Researcher: The target is an UrcA family protein from Sphingomonas, possibly just one domain of it. What are we starting from?

Modeller: The binder is a nanobody of 120 residues. Both chains are numbered sequentially from their first residue, not by an antibody scheme.

Target: MLAAIVAAQFTIAVSAPAPGNLSEALYAASVDASGSRLCDRRTGARYAALFNRRYGARIRALTRYHESRYGPDPDFIITTSCRITLAPARELDRNHSRAMDRFDDTLRALERRFGPTDDIR

Starting nanobody: QVQLQESGGGLVQPGGSLRLSCAASGSISDDNRMGWYRQTPGNQRELVATIWTDGTTFYADSLKGRFTISRENAENTVYLQMNSLKPEDTAIYYCKYADLRTWFEADRYWGQGTQVTVSS

The two are predicted to dock like this:
């Protein structure tokens, strides 16, 4: 049940830019890659640092572009409890690597949909 | 932690001008967004203008070019120049700071507001 809910959030299909859709779509897509769901704060902080290093500037640029056209998105409520996991560290890292790959695909799609028409990489 | 100190509000006659200031202090990032919102009794806060550290701005359509947002990054201070003021501009004006460096963290801060009253 929980996995199905997460998958549904990752498949949000949004036509033409709308303010609240970009910020919520970015948050929903980033949950696993950013480590925000982990109760293990050391591991979560490490994943957050990796996520922000790789994607932080692109997310800010996309957000800045969108806001320059349509204004800031409305605030939304983040009500996420953390998960305790017994998985070995190697399994957590593999799951995180897959989450990062999924976010990469989603970010490229959001950049095409809500970013400038000139793709400069 | 970020603290916001607003100033510059007050009473002014229609057609007059005011300049609001908001100084941000504390753990200020080098890539942030600041802005002004306003609120009248019984209504939700409405956007007035925003400005990013790189100078990117956005203005609500209702301003019709009467307001200008600017910032001084060395002082982490944002300004709202309000010209040709009308009675309908009467509101509490709130400063907002957002750091999107770790964008999924809710590092959004509001000032306590400054009253602007436009009346004859």
């Amino acid at each position: 049940m929980l996995a199905a809910i997460v998958a549904a959030q990752f498949t949000i299909a949004v036509s033409a830019p709308a303010p609240g859709n970009l910020s919520e779509a970015l948050y929903a897509a980033s949950v696993d890659a950013s480590g925000s769901r982990l109760c293990d704060r050391r591991t979560g902080a490490r994943y957050a640092a990796l996520f922000n290093r790789r994607y932080g500037a692109r997310i800010r640029a996309l957000t800045r572009y969108h806001e320059s056209r349509y204004g800031p998105d409305p605030d939304f409520i983040i009500t996420t409890s953390c998960r305790i996991t017994l998985a070995p560290a190697r399994e957590l890292d593999r799951n995180h690597s897959r989450a990062m790959d999924r976010f990469d695909d989603t970010l490229r799609a959001l950049e095409r949909r809500f970013g400038p028409t000139d793709d400069i990489r | 932690q970020v603290q916001l100190q607003e100033s510059g509000g007050g009473l002014v006659q229609p057609g007059g001008s005011l300049r609001l200031s908001c100084a941000a202090s504390g753990s200020i990032s080098d890539d942030n967004r600041m802005g002004w919102y306003r609120q009248t009794p019984g209504n939700q806060r409405e956007l007035v203008a925003t400005i990013w550290t790189d100078g990117t701005t956005f203005y609500a359509d209702s301003l019709k070019g009467r307001f200008t947002i600017s910032r001084e990054n060395a002082e982490n201070t944002v300004y709202l120049q309000m010209n040709s003021l009308k009675p309908e501009d009467t509101a509490i004006y709130y400063c907002k700071y957002a750091d999107l460096r770790t964008w999924f963290e809710a590092d959004r801060y509001w000032g306590q507001g400054t009253q602007v009253t436009v009346s004859s």

Everything I say about structure or binding is computed from models; none of it has been tested at the bench.

Researcher: How does the starting design sit?

Modeller: It is modelled against a mostly helical surface, with all three CDRs involved. In CDR3, W103 reaches a largely greasy patch of target residues L26, Y27, S30, F51 and I59, with F104 beside it on Y27. K96 and R108 pair with the target's D75. In CDR2, W52 lies on R64 and hydrogen-bonds to E67, D54 forms a salt bridge with R64, T50 touches P72, T56 touches S68, and F58 covers R69, Y70 and G71. In CDR1, D31 pairs with R60 and R64, and R33 with E67.

Researcher: Start with the CDR2 edge. If I introduce T56I/T57S, does binding go down?

Modeller: Yes, it is predicted to drop. In the starting design T56 rests on the target's S68, and T57 only grazes it. The model finds no reliable placement for the variant, so its new contacts can't be read. Perhaps isoleucine, which has no hydroxyl, suits polar S68 less well, but the two substitutions aren't separated.

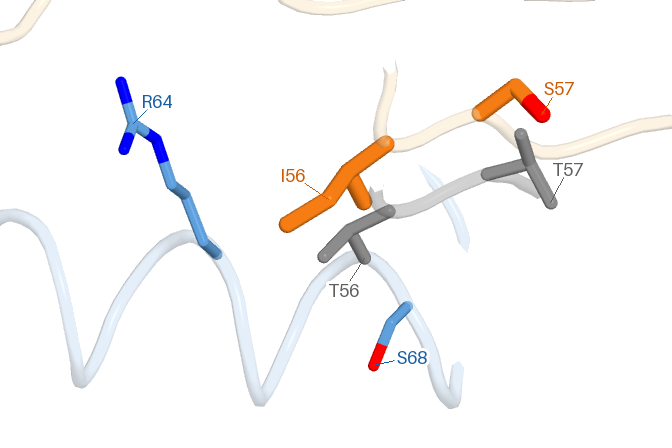
Close-up of T56I/T57S with target residues R64 and S68; the old side chains are gray, the new ones orange and the target blue. These views use one predicted model apiece and draw its polar contacts as dashes; the discussion ignores those that don't recur across predictions.

Researcher: Does D54E/R101Q lose or gain affinity relative to the incumbent, which is still the starting design?

Modeller: Neither, by prediction. D54 in CDR2 has a salt bridge with the target's R64; E54 keeps the negative charge and stays against R64, but the salt bridge is no longer seen. R101 in CDR3 only brushes N52 and R60, and Q101 only N52. With so little contact at 101, a small effect there is plausible. The incumbent stays.

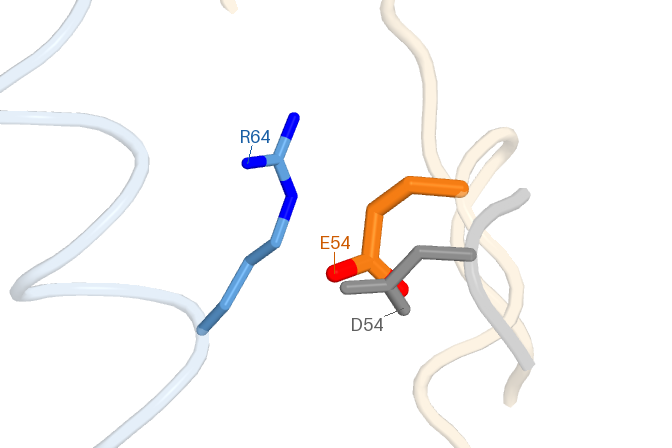
Close-up of D54E, with target residue R64 drawn.

Researcher: Is complex formation with the target favoured or disfavoured by T50L?

Modeller: Strongly disfavoured, according to the model. T50, in CDR2, sits against the target's P72. Leucine might seem a natural partner for a proline, yet the variant gets no dependable pose. Leucine is bulkier than threonine, so it may not fit this spot, though the contacts can't confirm that.

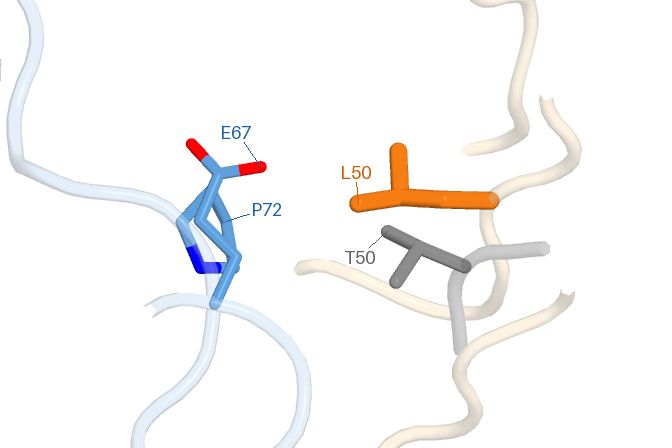
Close-up of T50L, with target residues E67 and P72 drawn.

Researcher: Is binding to the target enhanced by R33K, in CDR1?

Modeller: No, it is predicted to diminish. R33 lies along the target's E67 and forms a salt bridge with it, and K33 does both as well. What disappears is the neighbouring hydrogen bond from W52 to E67. So positive charge alone doesn't seem to be enough here; the arginine may help keep that neighbourhood in order.

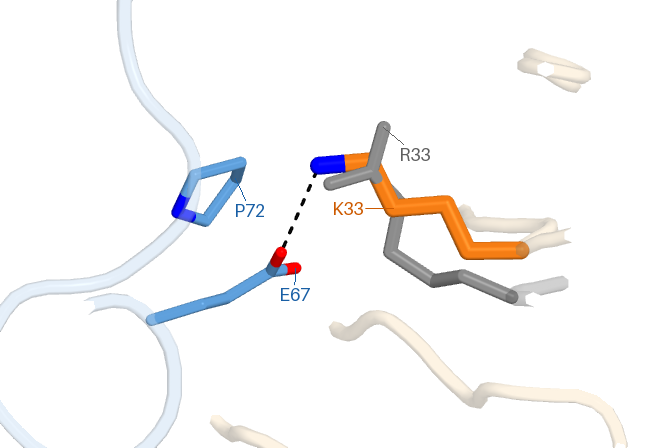
Close-up of R33K, with target residues E67 and P72 drawn.

Researcher: Now CDR3. If I introduce T102W/F104P, does binding go down?

Modeller: No, it is predicted to go up, and this design becomes the incumbent. T102 had no steady contact with the target; W102 covers A48, A49 and N52. P104 keeps F104's contact with Y27 and adds S36. Between them, W103 gains a hydrogen bond to S30 and another, from its backbone, to N52. A large aromatic covering two alanines is a likely contributor, but the pair was tried only together.

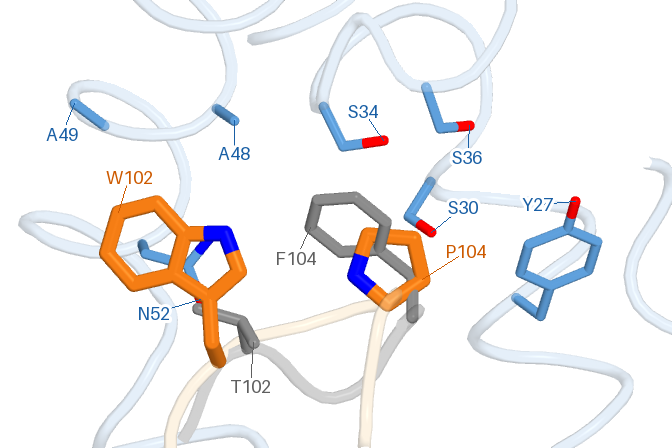
Close-up of T102W/F104P, with target residues Y27, S30, S34, S36, A48, A49 and N52 drawn.

Researcher: Does T56R/W103F lose or gain affinity relative to this new incumbent?

Modeller: It loses affinity, by prediction. W103 touches S23, L26, Y27, F51 and I59 and makes both of those hydrogen bonds; F103 keeps only Y27. R56 does gain a hydrogen bond to S68, but it brings positive charge close to the target's R64. The smaller ring's shrunken footprint probably matters, although the arginine's share can't be split off.

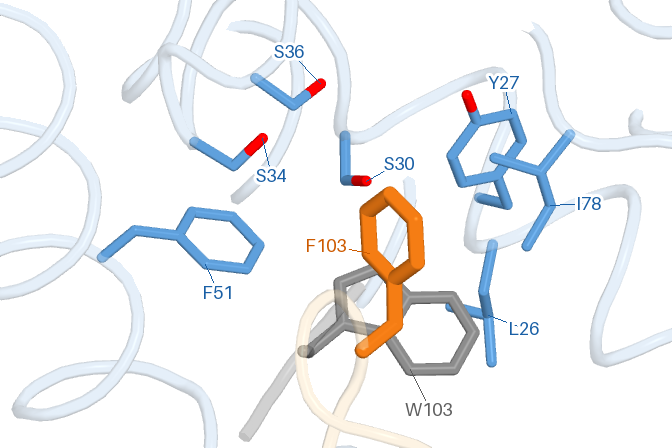
Close-up of W103F, with target residues L26, Y27, S30, S34, S36, F51 and I78 drawn.

Researcher: Is complex formation favoured or disfavoured by R33H/W52E?

Modeller: Strongly disfavoured in the prediction. R33 has its salt bridge with the target's E67, while W52 spans T63, R64 and E67 and hydrogen-bonds to E67. The variant has no trustworthy pose. A glutamate at 52 would put negative charge near E67, a plausible source of repulsion, but H33 changes the same neighbourhood.

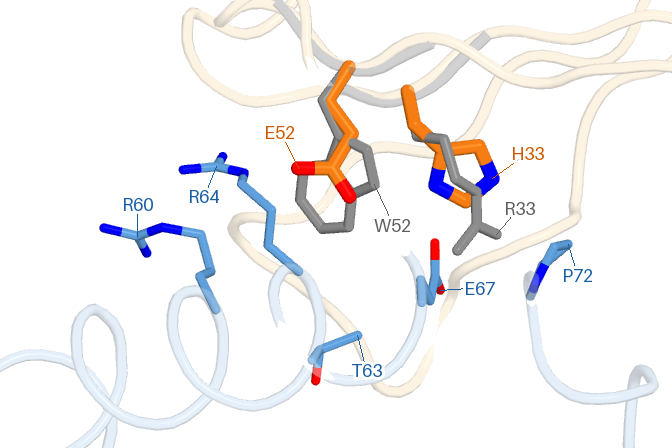
Close-up of R33H/W52E laid onto the earlier design's pose, with target residues R60, T63, R64, E67 and P72 drawn.

Researcher: Is binding enhanced by F58Y/R101S?

Modeller: Yes, it is predicted to be enhanced, and this becomes the incumbent. Y58, in CDR2, keeps F58's contacts with R69, Y70 and G71 and adds S68. S101 keeps the backbone hydrogen bond to R60 that R101 made. D31 also comes to rest on R60, while P104 lets go of S36. Tyrosine keeps the aromatic ring and adds a polar hydroxyl, which may suit this mixed surface; how much S101 contributes is unknown.

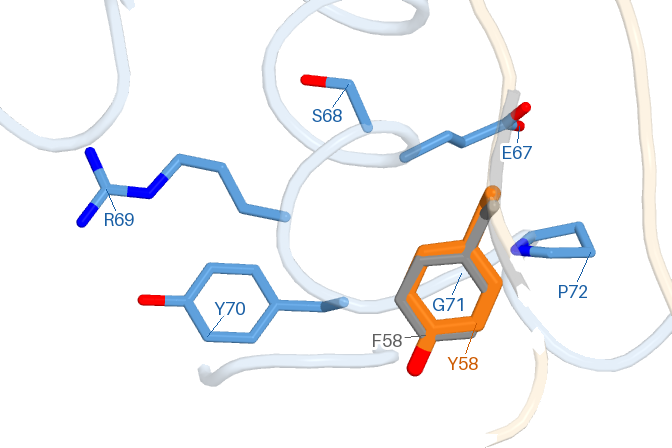
Close-up of F58Y, with target residues E67, S68, R69, Y70, G71 and P72 drawn.

Researcher: If I introduce T57V/S101Y, does binding go down?

Modeller: Yes, the model has it dropping. V57 grazes S68 just as T57 did. Y101 lies on R60, and its backbone hydrogen bond moves from R60 to N52. Meanwhile W102 loses A49 and N52, and T56 loses S68. One reading is that the bulky tyrosine crowds its neighbour W102.

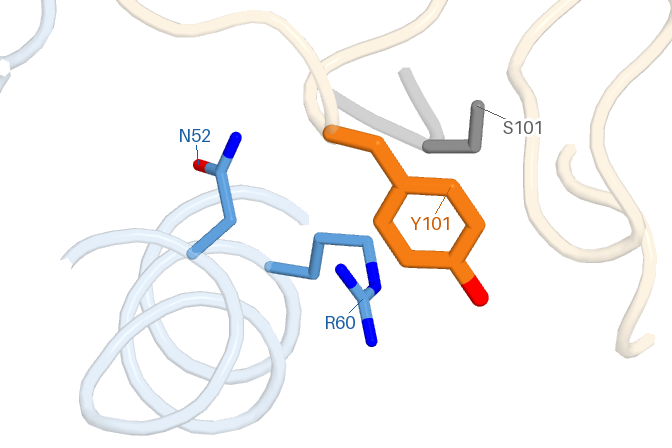
Close-up of S101Y, with target residues N52 and R60 drawn.

Researcher: Does W52Y/R108M lose or gain affinity relative to the incumbent?

Modeller: It is predicted to lose affinity. Y52 still touches R64 and hydrogen-bonds to E67, but no longer packs against T63 or E67. M108 stays against D75 without R108's salt bridge, since methionine carries no charge. Contacts from D31, R33 and T56 thin out too. Either substitution could be responsible.

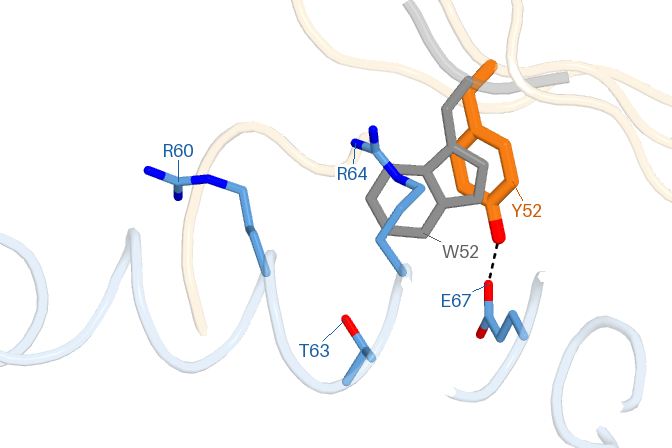
Close-up of W52Y, with target residues R60, T63, R64 and E67 drawn.

Researcher: Is complex formation favoured or disfavoured by W52K/P104F?

Modeller: Strongly disfavoured, by prediction. The incumbent has W52 across T63, R64 and E67, and P104 on Y27. No believable pose emerges for the variant. Lysine lacks tryptophan's broad ring and would bring positive charge near R64, a possible penalty, but F104 arrives with it.

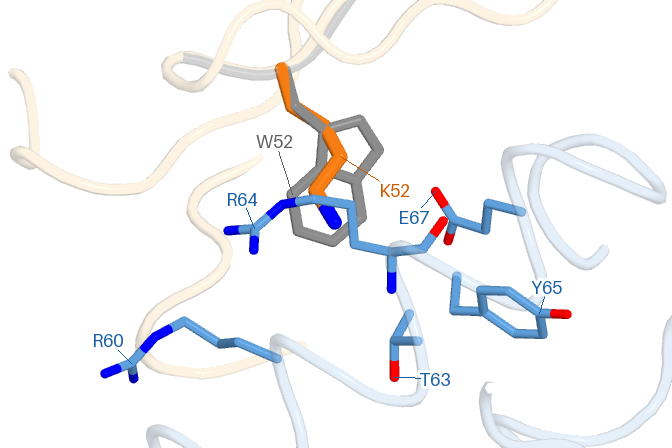
Close-up of W52K laid onto the earlier design's pose, with target residues R60, T63, R64, Y65 and E67 drawn.

Researcher: Is binding enhanced by W52Y/Y58H?

Modeller: No, it is predicted to diminish. Y52 again keeps R64 and the hydrogen bond to E67 but gives up the rest. H58 holds Y70 and G71, and its side chain hydrogen-bonds to G71's backbone, yet S68 and R69 are lost. Two smaller rings covering less of the target is a reasonable explanation for the pair.

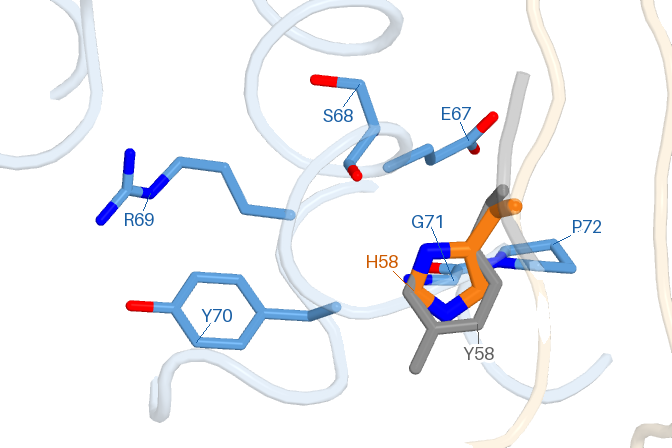
Close-up of Y58H, with target residues E67, S68, R69, Y70, G71 and P72 drawn.

Researcher: And if I introduce Y58L alone, does binding go down?

Modeller: Yes, a drop is predicted. L58 touches only G71, where Y58 covered S68, R69 and Y70 as well. New hydrogen bonds from T56 to R64 and from R108 to the backbone of F76 don't appear to compensate, and D31 loses its salt bridge with R64. Losing the aromatic ring is the likely problem.

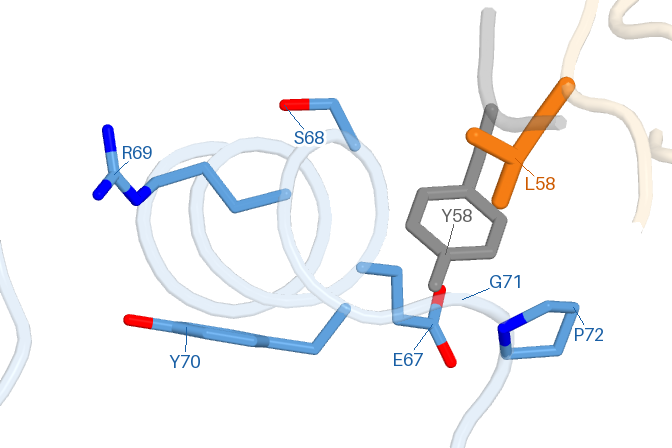
Close-up of Y58L, with target residues E67, S68, R69, Y70, G71 and P72 drawn.

Researcher: Does L100T, in CDR3, lose or gain affinity relative to the incumbent?

Modeller: It gains affinity, by prediction, and becomes the incumbent. The contacts explain little of this. L100 and T100 both merely skim R60. T50 picks up a hydrogen bond to E67, but D31's salt bridge with R64, R33's packing on E67 and S101's backbone hydrogen bond to R60 all go. Threonine is more polar than leucine, which may suit a spot beside an arginine.

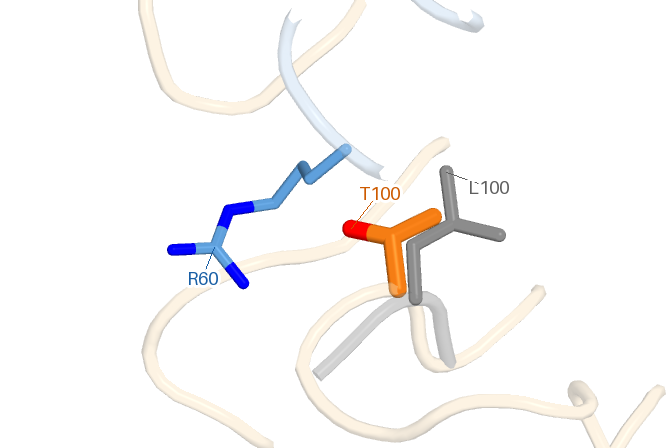
Close-up of L100T, with target residue R60 drawn.

Researcher: Is complex formation favoured or disfavoured by T56I/W103R?

Modeller: Strongly disfavoured, in the model. R103 barely meets Y27 and F76, whereas W103 fills the patch around S23, L26, Y27, F51 and I59. I56 keeps R64 but loses S68. The whole binder shifts on the target, so some contact changes reflect the new pose. A charged side chain is a poor match for a greasy patch, which probably weighs heavily here.

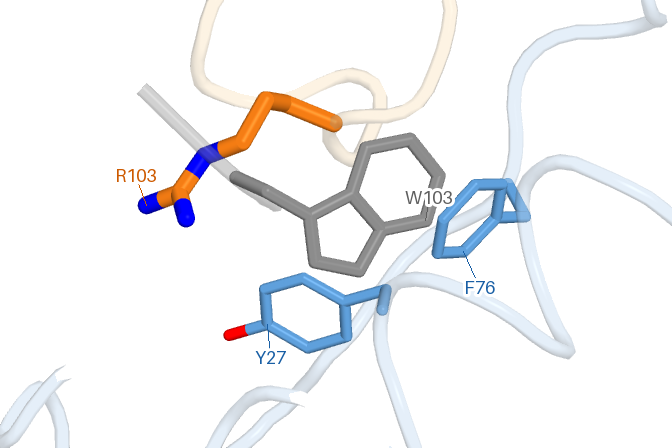
Close-up of W103R, with the old binder laid onto the new pose and target residues Y27 and F76 drawn.

Researcher: Is binding enhanced by D30S/K96L?

Modeller: No, it is predicted to be essentially unaltered, so the incumbent stays. Neither D30 nor S30 of the binder has a steady contact. L96 gives up K96's salt bridge with D75, and T50's contact with P72 and W52's hydrogen bond to E67 also vanish. Perhaps R108, which also pairs with D75, makes K96 less critical.

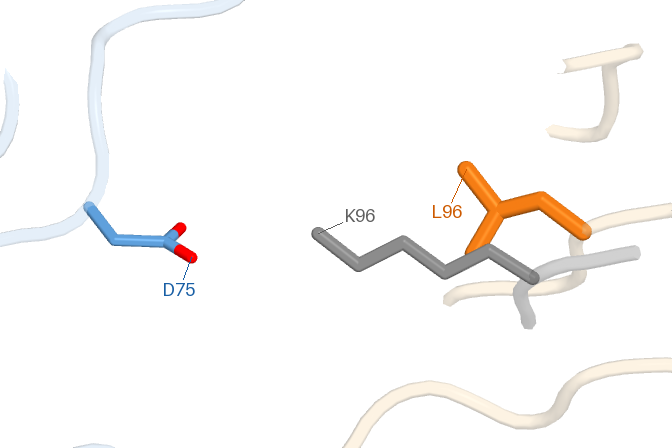
Close-up of K96L, with target residue D75 drawn.

Researcher: If I introduce R33Q/S101D, does binding go down?

Modeller: Yes, it is expected to drop. Q33 replaces the salt bridge to E67 with a hydrogen bond, and the hydrogen bonds from T50 and W52 to E67 are lost. D101 only skims N52 and R60. Losing the positive charge opposite E67 is a likely factor, with D101's part unresolved.

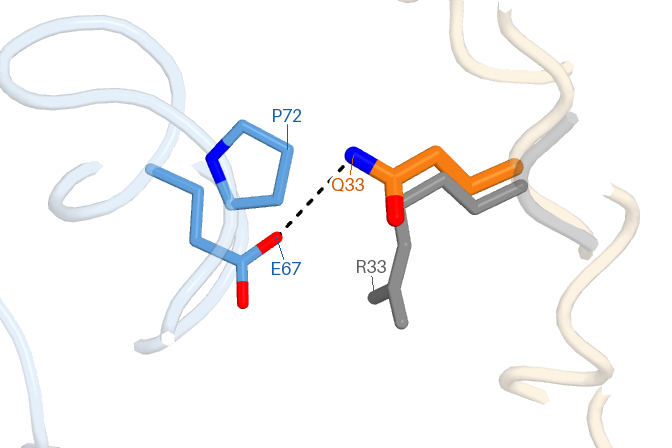
Close-up of R33Q, with target residues E67 and P72 drawn.

Researcher: Which design ends up best?

Modeller: The one that L100T produced. It carries T102W, F104P, F58Y, R101S and L100T, and is predicted to bind far better than the starting design, with moderate confidence in its interface.

Final nanobody: QVQLQESGGGLVQPGGSLRLSCAASGSISDDNRMGWYRQTPGNQRELVATIWTDGTTYYADSLKGRFTISRENAENTVYLQMNSLKPEDTAIYYCKYADTSWWPEADRYWGQGTQVTVSS

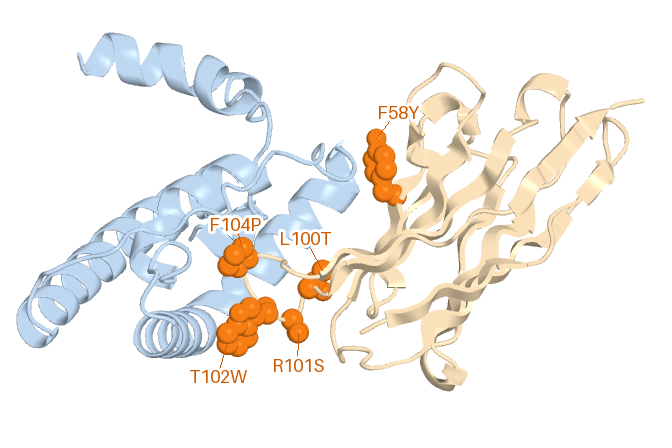
The whole final complex, target in pale blue and binder in pale orange, with the side chains that differ from the start as orange spheres.

Researcher: So what does this target want from a binder?

Modeller: The predictions favor a broad aromatic at the centre of CDR3. W103 fills the patch formed by L26, Y27, F51 and I59, and both variants that replaced it, with phenylalanine or arginine, fared worse, each alongside a change at T56. W102 beside it, over A48 and A49, arrived with P104 in an improvement, so they share the credit.

In CDR2, keep tryptophan at 52, against T63, R64 and E67: tyrosine, lysine and glutamate all came with losses, though always in pairs. Keep an aromatic at 58, preferably tyrosine; leucine alone was worse there. Position 50 favors a small threonine over leucine. At 56, threonine looks safer than isoleucine or arginine, though neither was tried alone.

In CDR1, arginine at 33 suits E67, and even lysine was a step down. Small, polar residues look best at 100 and 101, with the evidence clearer for T100, which was tried alone.

Charge needs matching to its place: negative at 54 facing R64, where aspartate and glutamate seem interchangeable, and probably positive at 108 facing D75. K96 looks more expendable. What to avoid is charge in the greasy patch, or trading the broad aromatics for smaller side chains.